# Mutating an antibody Fv against a DUF1902 protein

The target was a small DUF1902 domain-containing protein from Pseudomonadota. The modelled site spanned a helical face, neighbouring strands and their loops, mixing hydrophobic patches with charged side chains.

Target sequence: MPTGKMIHVKAIWDDEANVWVAESDDIPGLITEASGWERLMEKLRVLIPELLEANGMLEEGTESEIPFHLLGERRETIHYRAA

Starting Fv: VH: QVQLVQSGAEVKKPGASVKVSCKAFGYTFTLFNIHWVRQAPGQGLEWVGWINPDNGKTNYAQKFQGRVTMTRDTSISTAYMELSRLRSDDTAVYYCARALSGIIMLTIWGQGTMVTVSS VL: DIQMTQSPSSVSASVGDRVTIACRASESIGNFLNWYQQRPGKAPQLLIYAASYVLSGVPSRFSGSGSGTDFTLTINSLQPEDFATYYCQQGNFKTSTFGGGTKLEIK

Here is the predicted structure of the unmutated complex.
């Protein structure tokens, strides 16, 4: 993965586990989960650069901006009784 | 520098309990699960379980259910593993390790804590 | 718990040899399999994750393959520093299991 390329992460809400499950085809081994969106973002900010470095996708000793796009999907049902 | 530092060696009698600590440095402690793995002398690696330091949730290998308790203290970035009703076959080096992702990539390991159970 | 069967339990080999280590899961684990190297008296070190992704800094003579239930670690052109014990490990979000290990010894 070249430095500076947009990384796409998809997150799907798992109703049974009550977590967002995130993964990416752009970063080998990126699969993680968090109970909240902000926690997921915080986790990805650490995980993405660590996995890129582990894959040799970051130049040693360089400072980089790593853009990523996080798309979440959550299906919900509203239970409502009309008066 | 990211590292995990464990408490020192312990010698225990059968029936006692032991509590091993694992202090994290160099990263935000609450973001990643801490796993415990043990290794008896001359034997292979055995997964004990994990703790999520953010919410305290745990999951233990079936073999250890009812004997192991994992806790953490987020104020000092420390995870703990307590094993009760010790037997001689619990003699092992106990490692803590940080999982990098949900596929349980154990990328950072503590130095290990030798626990000896003998009469 | 998922059982991991690793073979052989030991290998005696010479520098320059090609060594293949097998790992089999009791049920499909996709590519959720990692390989570790452990030297005597040291903590294990991750070599390969997600079956085939070799960590930066690991020599190119190491490779991993497989998916589902059957996985292999291959070392091409064995070097003196490669004599150690190797473990496979399955891990999903919930649980993990290690294989029994393969001790690689110099002939």
């Amino acid at each position: 993965m070249p430095t500076g390329k947009m990384i796409h992460v998809k997150a799907i809400w798992d109703d049974e586990a009550n977590v967002w499950v995130a993964e990416s085809d752009d970063i080998p081994g990126l699969i993680t989960e968090a109970s909240g969106w902000e926690r997921l973002m915080e986790k990805l900010r650490v995980l993405i650069p660590e996995l890129l470095e582990a894959n040799g996708m970051l130049e040693e000793g360089t400072e980089s901006e790593i853009p990523f796009h996080l798309l979440g999907e959550r299906r919900e049902t509203i239970h409502y009784r009309a008066a | 520098q990211v590292q995990l530092v464990q408490s020192g060696a312990e010698v225990k009698k059968p029936g006692a309990s032991v509590k091993v600590s694992c202090k994290a440095f160099g990263y935000t402690f609450t973001l990643f699960n801490i796993h415990w793995v043990r290794q008896a002398p001359g034997q292979g690696l055995e997964w004990v379980g994990w703790i999520n330091p953010d919410n305290g949730k745990t999951n233990y290998a079936q073999k250890f259910q009812g004997r192991v308790t994992m806790t953490r203290d987020t104020s000092i970035s420390t995870a703990y593993m307590e094993l009760s009703r010790l037997r001689s076959d619990d003699t092992a080096v106990y490692y803590c390790a940080r999982a990098l992702s949900g596929i349980i990539m154990l990328t950072i390991w503590g130095q290990g804590t030798m626990v000896t159970v003998s009469s | 718990d998922i059982q991991m069967t690793q073979s052989p339990s030991s290998v005696s080999a010479s520098v320059g040899d090609r060594v293949t280590i097998a790992c089999r899961a009791s049920e499909s684990i996709g590519n959720f399999l990692n390989w570790y190297q452990q030297r005597p008296g040291k903590a294990p070190q991750l070599l390969i994750y997600a079956a085939s992704y070799v960590l930066s800094g690991v020599p190119s003579r190491f490779s991993g393959s497989g998916s589902g239930t059957d996985f292999t670690l291959t070392i091409n052109s064995l070097q003196p520093e490669d004599f150690a014990t190797y473990y496979c490990q399955q891990g999903n979000f919930k649980t993990s299991t290690f294989g029994g290990g393969t001790k690689l010894e110099i002939k």

All structures and effects on binding were computed, and none was measured. Numbering is sequential along each chain. Antibody residues carry the label VH or VL, and all others belong to the target. Each round mutated the incumbent, the best design so far, and was judged against it.

## The CDR3 loops and the target's strands

Round 1 changed VH serine 101 to tryptophan and VL phenylalanine 93 to serine. The original serine had hydrogen-bonded to the backbone of target Gly29, while the phenylalanine lay against Val21 and Ile31. The variant underperformed the starting design in silico and was dropped. It could not be placed reliably on the target, so contacts offered no explanation.

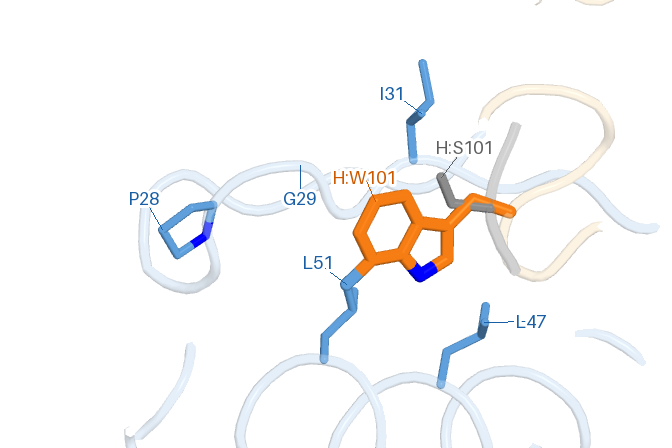
VH serine 101 to tryptophan near target Gly29, Ile31 and Leu51, with the old side chain gray, the new one orange and target residues blue. Dashes in these pictures mark polar contacts in a single prediction; the description keeps to bonds found in a majority of the models.

Round 2 changed VH phenylalanine 32 to histidine and VL phenylalanine 93 to tryptophan. The VH ring had touched target Val46, and the VL ring Val21 and Ile31. This pair outperformed the start by a wide margin in silico and became the incumbent.

VH His32 hydrogen-bonded to Glu50, and VL Trp93 spread across Asp14, Ala17, Val19, Val21, Ile31 and Glu33. The Fv also shifted, giving up some helix packing while gaining hydrogen bonds from VH Asn52 to Glu33 and VH Asn55 to Ser35. A donor beside a carboxylate and a broader ring over the strands may both have helped, but their effects were not separated.

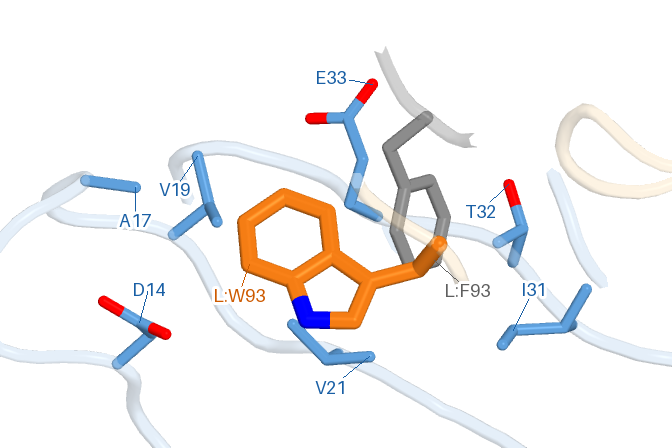
VL phenylalanine 93 to tryptophan, with target Val19, Val21, Ile31 and Glu33.

## The helical face and its borders

Round 3 combined VH leucine 31 to threonine with VL leucine 55 to tyrosine. The leucines had rested on target Val46 and Ala54, respectively. In silico the variant roughly matched the incumbent, which stayed. Both replacements kept the same partners, which probably explained the tie.

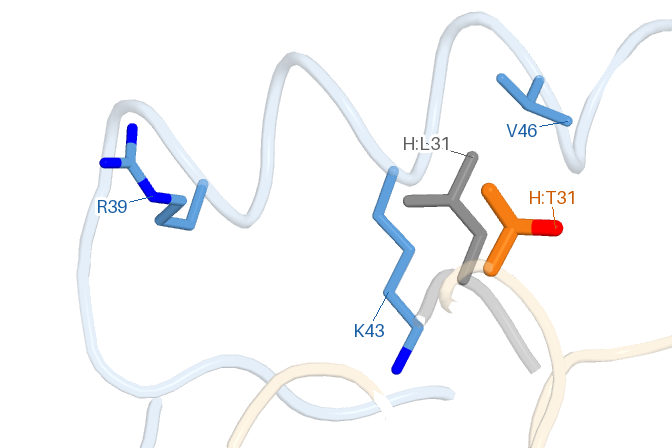
VH leucine 31 to threonine, beside target Arg39, Lys43 and Val46.

Round 4 mutated VH asparagine 52 to arginine and VL tyrosine 49 to leucine. The asparagine had hydrogen-bonded to target Glu33. The tyrosine, a framework residue, had covered Pro28 and Gly29 and hydrogen-bonded to target Asn55. The result underperformed heavily in silico.

VH Arg52 formed a salt bridge with Glu33 but brought its positive charge near Lys43. VL Leu49 reached only Pro28, and the bond from VH Asn55 to Ser35 disappeared. Repulsion and lost contacts plausibly outweighed the new bridge.

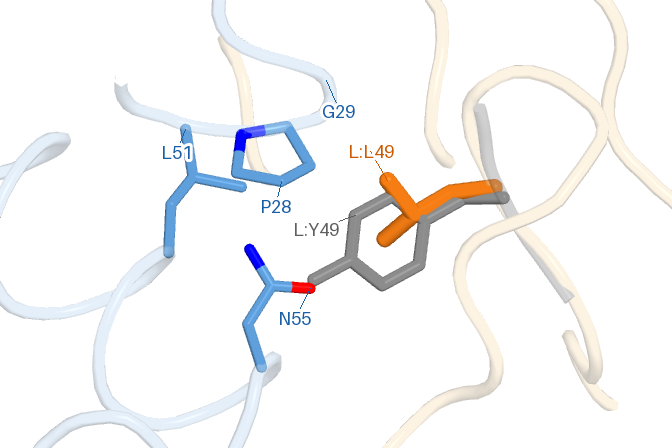
VL tyrosine 49 to leucine, with target Pro28, Gly29 and Asn55.

Round 5 made a single mutation, VH leucine 31 to methionine, where the leucine had touched target Val46. It outperformed the incumbent in silico and was carried forward. Methionine lay along Glu42, Lys43 and Val46, suggesting that a flexible, unbranched chain could reach the carbon stems of these charged helix residues. Elsewhere, VL Lys94 gained a salt bridge with Glu16, and CDR-H3 traded hydrogen bonds to the backbone of target Ile31 for packing against that residue.

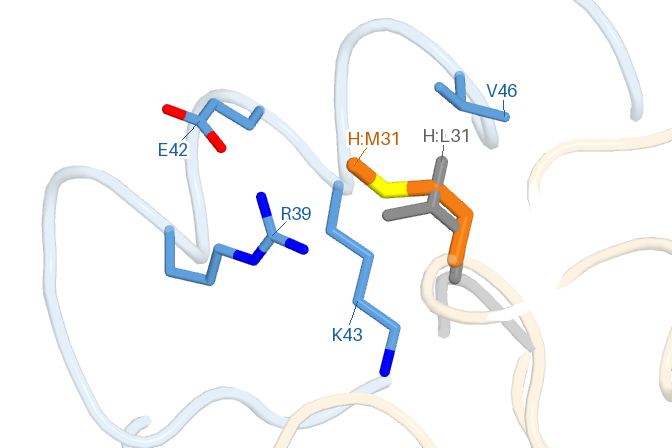
VH leucine 31 to methionine, alongside target Glu42, Lys43 and Val46.

Round 6 changed VH methionine 31 to phenylalanine and VL leucine 55 to aspartate, replacing side chains that sat on that helix patch and on target Ala54. In silico, the pair underperformed by a large margin. VH Phe31 touched only Val46, and VL Asp55 scarcely reached Ala54. A rigid ring and a charge beside a methyl group may both have fitted poorly, although the hydrogen bonds to target Ile31 returned.

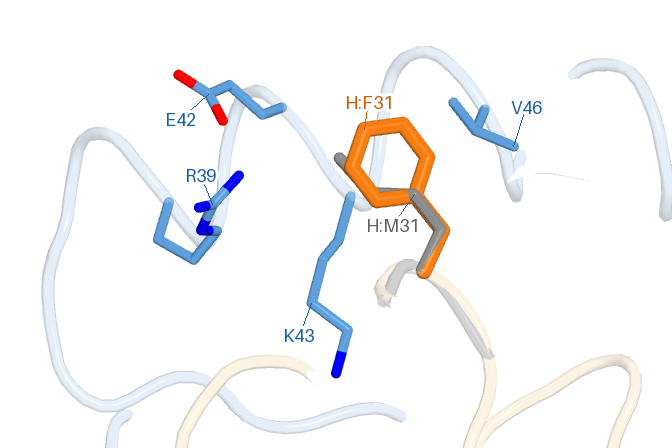
VH methionine 31 to phenylalanine, near target Glu42, Lys43 and Val46.

## The strand surface and the CDR-H3 contacts

Round 7 took VL tryptophan 93 to leucine, removing the ring that covered the patch around target Val19, Val21 and Ile31. The mutant underperformed in silico. Leucine retained only Val21 and Ile31, and CDR-H2 lost its hydrogen bonds to Glu33 and Ser35. The cost may have come from lost contacts on both antibody chains with too little gained in exchange.

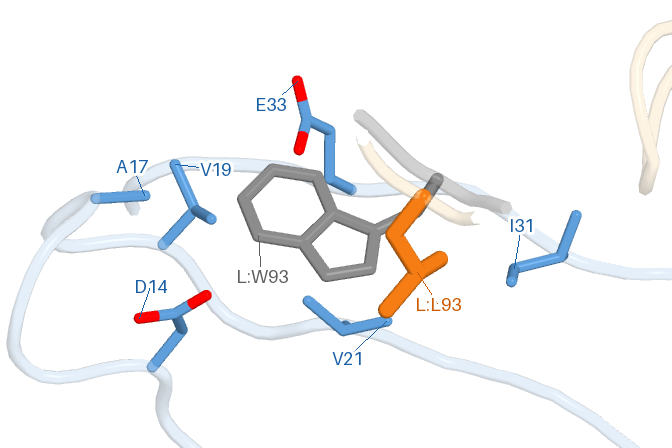
VL tryptophan 93 to leucine, with target Val19, Val21, Ile31 and Glu33.

Round 8 paired VH methionine 31 to leucine with VH serine 101 to isoleucine. The methionine had contacted target Glu42, Lys43 and Val46, and the serine Leu51. Together the mutations underperformed sharply in silico. VH Leu31 kept only Val46, while VH Ile101 lay against Gly29, Leu30 and Leu51. Undoing round 5 probably explained part of the loss, and the isoleucine's wider packing did not offset it.

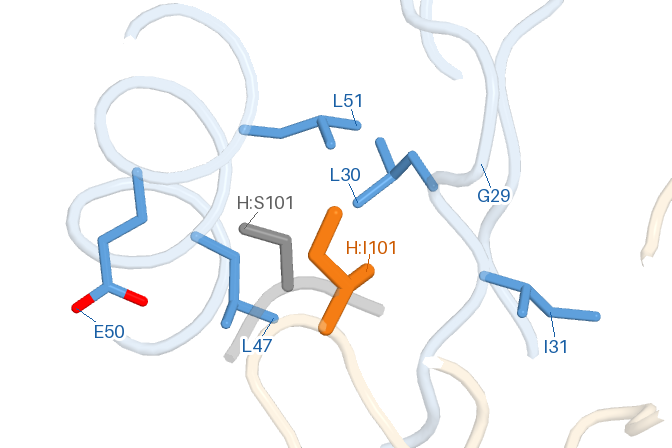
VH serine 101 to isoleucine, among target Gly29, Leu30 and Leu51.

Round 9 changed VH asparagine 52 to leucine and VH leucine 100 to asparagine. The former had hydrogen-bonded to target Glu33, and the latter had leaned on Glu50. The variant greatly underperformed the incumbent in silico. Both new side chains merely grazed the target, and the bond to Ser35 was lost. Each swap seemed to remove suitable chemistry: a hydrogen-bond donor in one place, a nonpolar surface in the other.

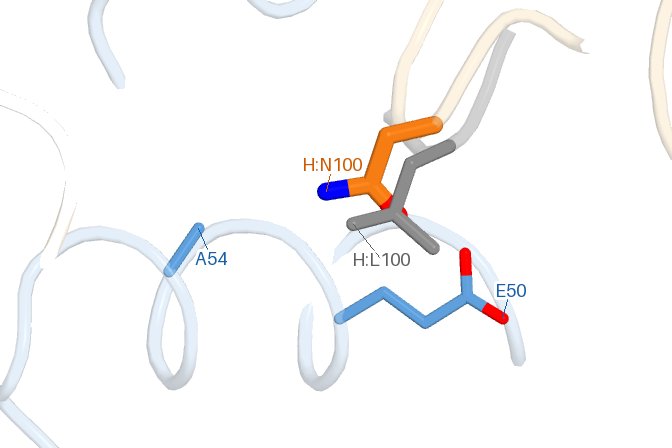
VH leucine 100 to asparagine, near target Glu50 and Ala54.

Round 10 introduced VH isoleucine 104 to leucine and VL phenylalanine 32 to lysine. The isoleucine had made no lasting contact, while the phenylalanine touched target Ile31. This design outperformed the incumbent in silico and replaced it.

VH Leu104 now packed against Ile31, VL Lys32 formed a salt bridge with Glu23, and VH Gly102 regained its backbone hydrogen bond with Ile31. The mutations may have been complementary, one taking over the hydrophobic contact as the other added a charge pair.

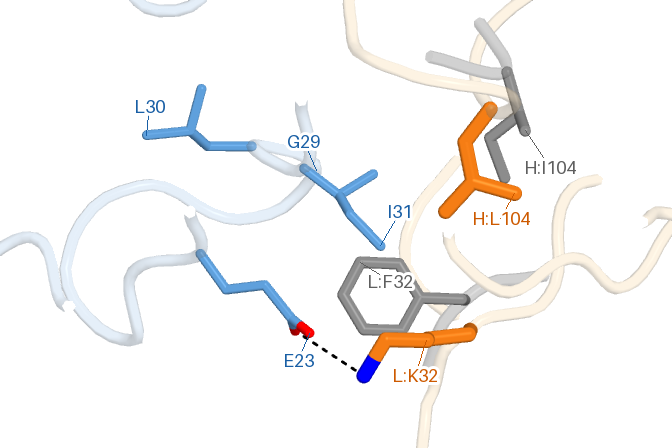
VL phenylalanine 32 to lysine and VH isoleucine 104 to leucine, with target Glu23 and Ile31.

Round 11 repeated VL tryptophan 93 to leucine in the new incumbent, where the ring covered the same patch. Once more it underperformed in silico. Leucine held only target Val21 and Ile31, and VH Trp50 and VH Asn52 stopped packing against Glu33, again suggesting an uncompensated loss of contact.

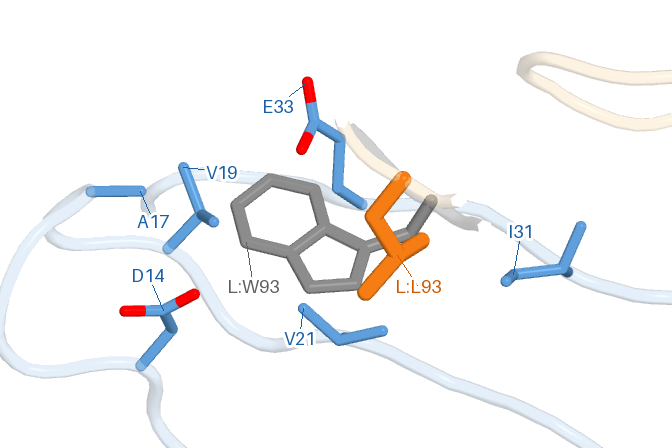
VL tryptophan 93 to leucine, beside target Asp14, Ala17, Val21 and Ile31.

## Charged residues and neighbouring surfaces

Round 12 mutated VH aspartate 54 to leucine. The aspartate had lain against target Arg39 and formed a salt bridge with it. In silico, leucine underperformed. It preserved the packing but could not pair with the charge, so this single mutation pointed to the salt bridge as the useful part of the contact.

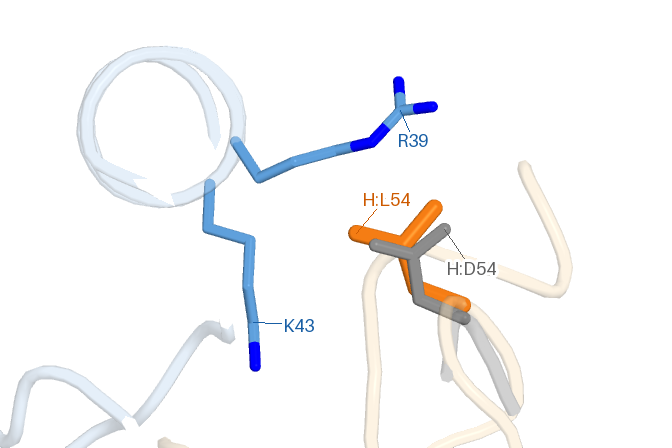
VH aspartate 54 to leucine, with target Arg39 and Lys43.

Round 13 combined VH serine 101 to isoleucine with VL leucine 55 to isoleucine. The serine had touched target Leu51 and hydrogen-bonded to the Gly29 backbone, and the leucine had rested on Ala54. The combination underperformed in silico. VH Ile101 contacted Leu30, Leu47 and Leu51 but had no hydroxyl to offer Gly29, while VL Ile55 hardly met Ala54. Either loss could have mattered, despite a new hydrogen bond between the VL Val54 backbone and target Asn55.

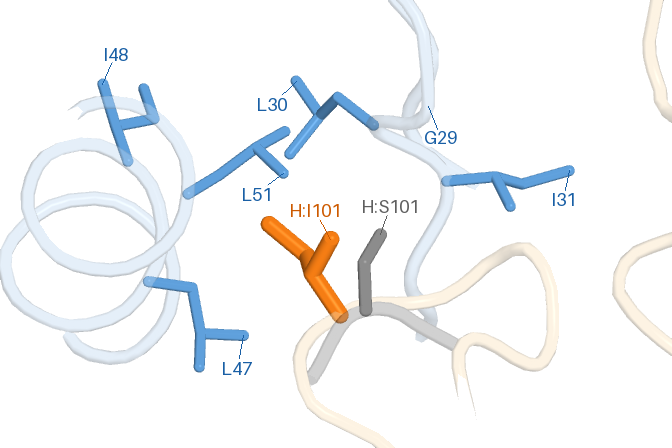
VH serine 101 to isoleucine, near target Gly29, Leu30, Leu47 and Leu51.

Round 14 changed VL tryptophan 93 to asparagine, again replacing the ring that spanned the strands around target Val21. The variant came out about level in silico, and the incumbent was retained. Asparagine touched only Val21, but VH Asp54 gained a salt bridge with Lys43 and VH Ile103 reached Thr32. These gains may have balanced the lost packing. Size alone could not explain the results at this position.

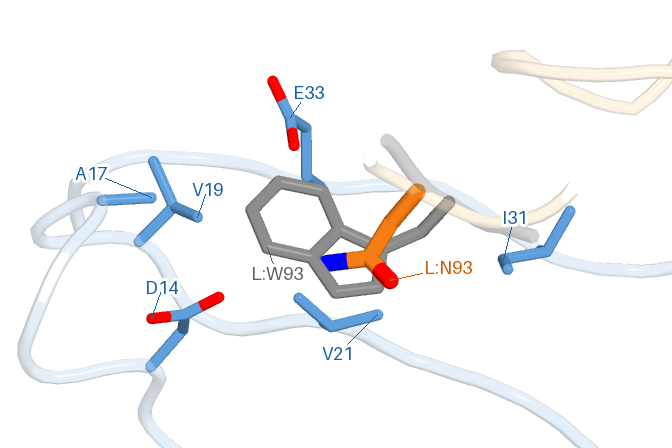
VL tryptophan 93 to asparagine, with target Val19, Val21 and Ile31.

Round 15 changed VH asparagine 33 to arginine and VH asparagine 55 to threonine. The first had only brushed target Glu33 and Lys43, and the second had hydrogen-bonded to Ser35. This pair underperformed the incumbent in silico. VH Arg33 made a salt bridge with Glu33, but VH Thr55 found no stable partner, and CDR-H2 lost packing against Glu33 and Val19. The bridge apparently did not repay those losses.

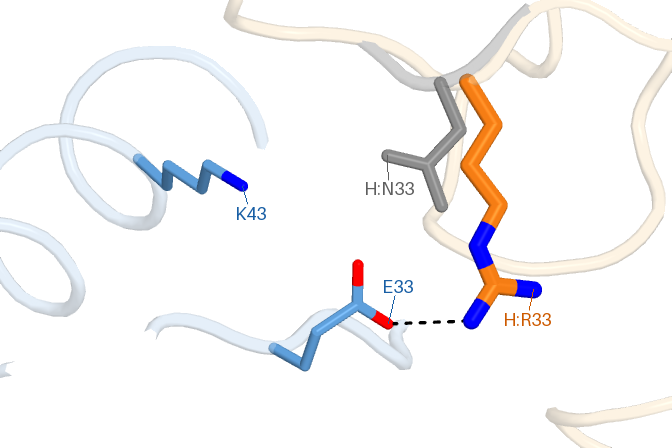
VH asparagine 33 to arginine, beside target Glu33 and Lys43.

## The target's Gly29 loop and helix tip

Round 16 took VH methionine 105 to glutamine, where the methionine had touched target Gly29 and Leu51. Performance in silico was essentially unchanged, and methionine stayed. Glutamine remained against Gly29 and hydrogen-bonded to its backbone but lost Leu51, seemingly an even trade.

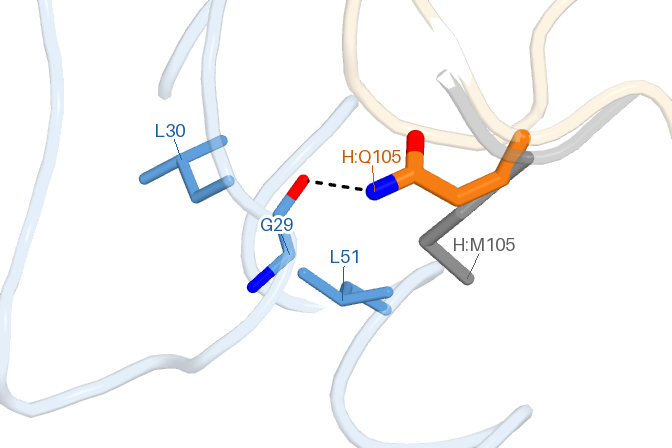
VH methionine 105 to glutamine, with target Gly29, Leu30 and Leu51.

Round 17 mutated VL serine 56 to tryptophan. The serine had sat against target Ala54, their backbones joined by a hydrogen bond. The mutant ran about even with the incumbent in silico and was not adopted. Tryptophan kept both interactions and also reached target Gly56. The backbone bond needed no particular side chain, which may explain the tolerance.

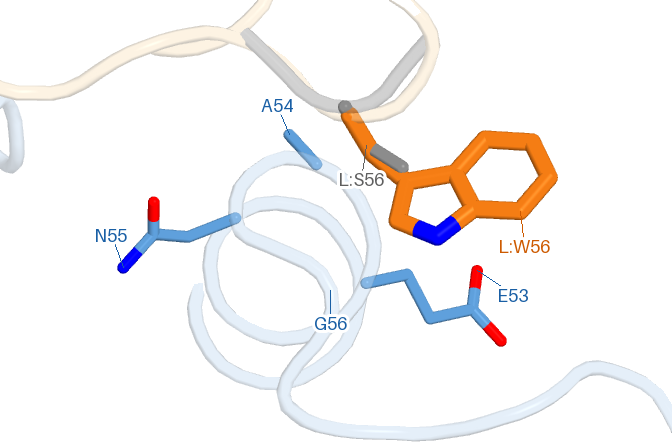
VL serine 56 to tryptophan, near target Ala54 and Gly56.

## The whole interface

The best design was the one from round 10, which differed from the start by VH Met31, VH His32, VH Leu104, VL Lys32 and VL Trp93. It far outperformed the starting Fv in silico, and its interface was predicted with moderate confidence.

Final Fv: VH: QVQLVQSGAEVKKPGASVKVSCKAFGYTFTMHNIHWVRQAPGQGLEWVGWINPDNGKTNYAQKFQGRVTMTRDTSISTAYMELSRLRSDDTAVYYCARALSGILMLTIWGQGTMVTVSS VL: DIQMTQSPSSVSASVGDRVTIACRASESIGNKLNWYQQRPGKAPQLLIYAASYVLSGVPSRFSGSGSGTDFTLTINSLQPEDFATYYCQQGNWKTSTFGGGTKLEIK

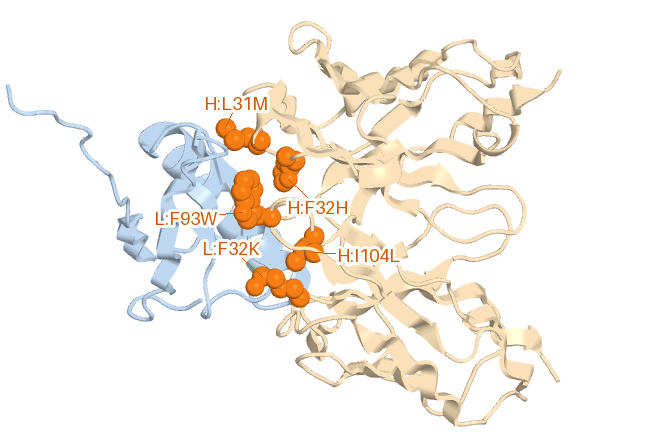
The final complex, with the target pale blue, the Fv pale orange and side chains that differ from the start as orange spheres.

Along the helix, the predictions favored flexible methionine at VH 31 and an acidic side chain at VH 54 facing target Arg39, both supported by single mutations. Over the strands, they preferred tryptophan to leucine at VL 93, although asparagine did about as well as tryptophan when other contacts rearranged.

Paired mutations gave less direct support for histidine at VH 32 beside Glu50, lysine at VL 32 beside Glu23, and leucines at VH 100, VH 104 and VL 55. The same kind of evidence favored keeping VL Tyr49 and small hydrogen-bonding side chains at VH 52, VH 55 and VH 101. VH 105 and VL 56 tolerated the alternatives tried.

The predictions disfavored variants with bulk at VH 101, a charge at VL 55, or arginines that reached Glu33 while neighbouring contacts were lost. Overall, they favored a binder that covered the hydrophobic patches and paired with nearby charges while keeping its hydrogen bonds to the target's strands and loops.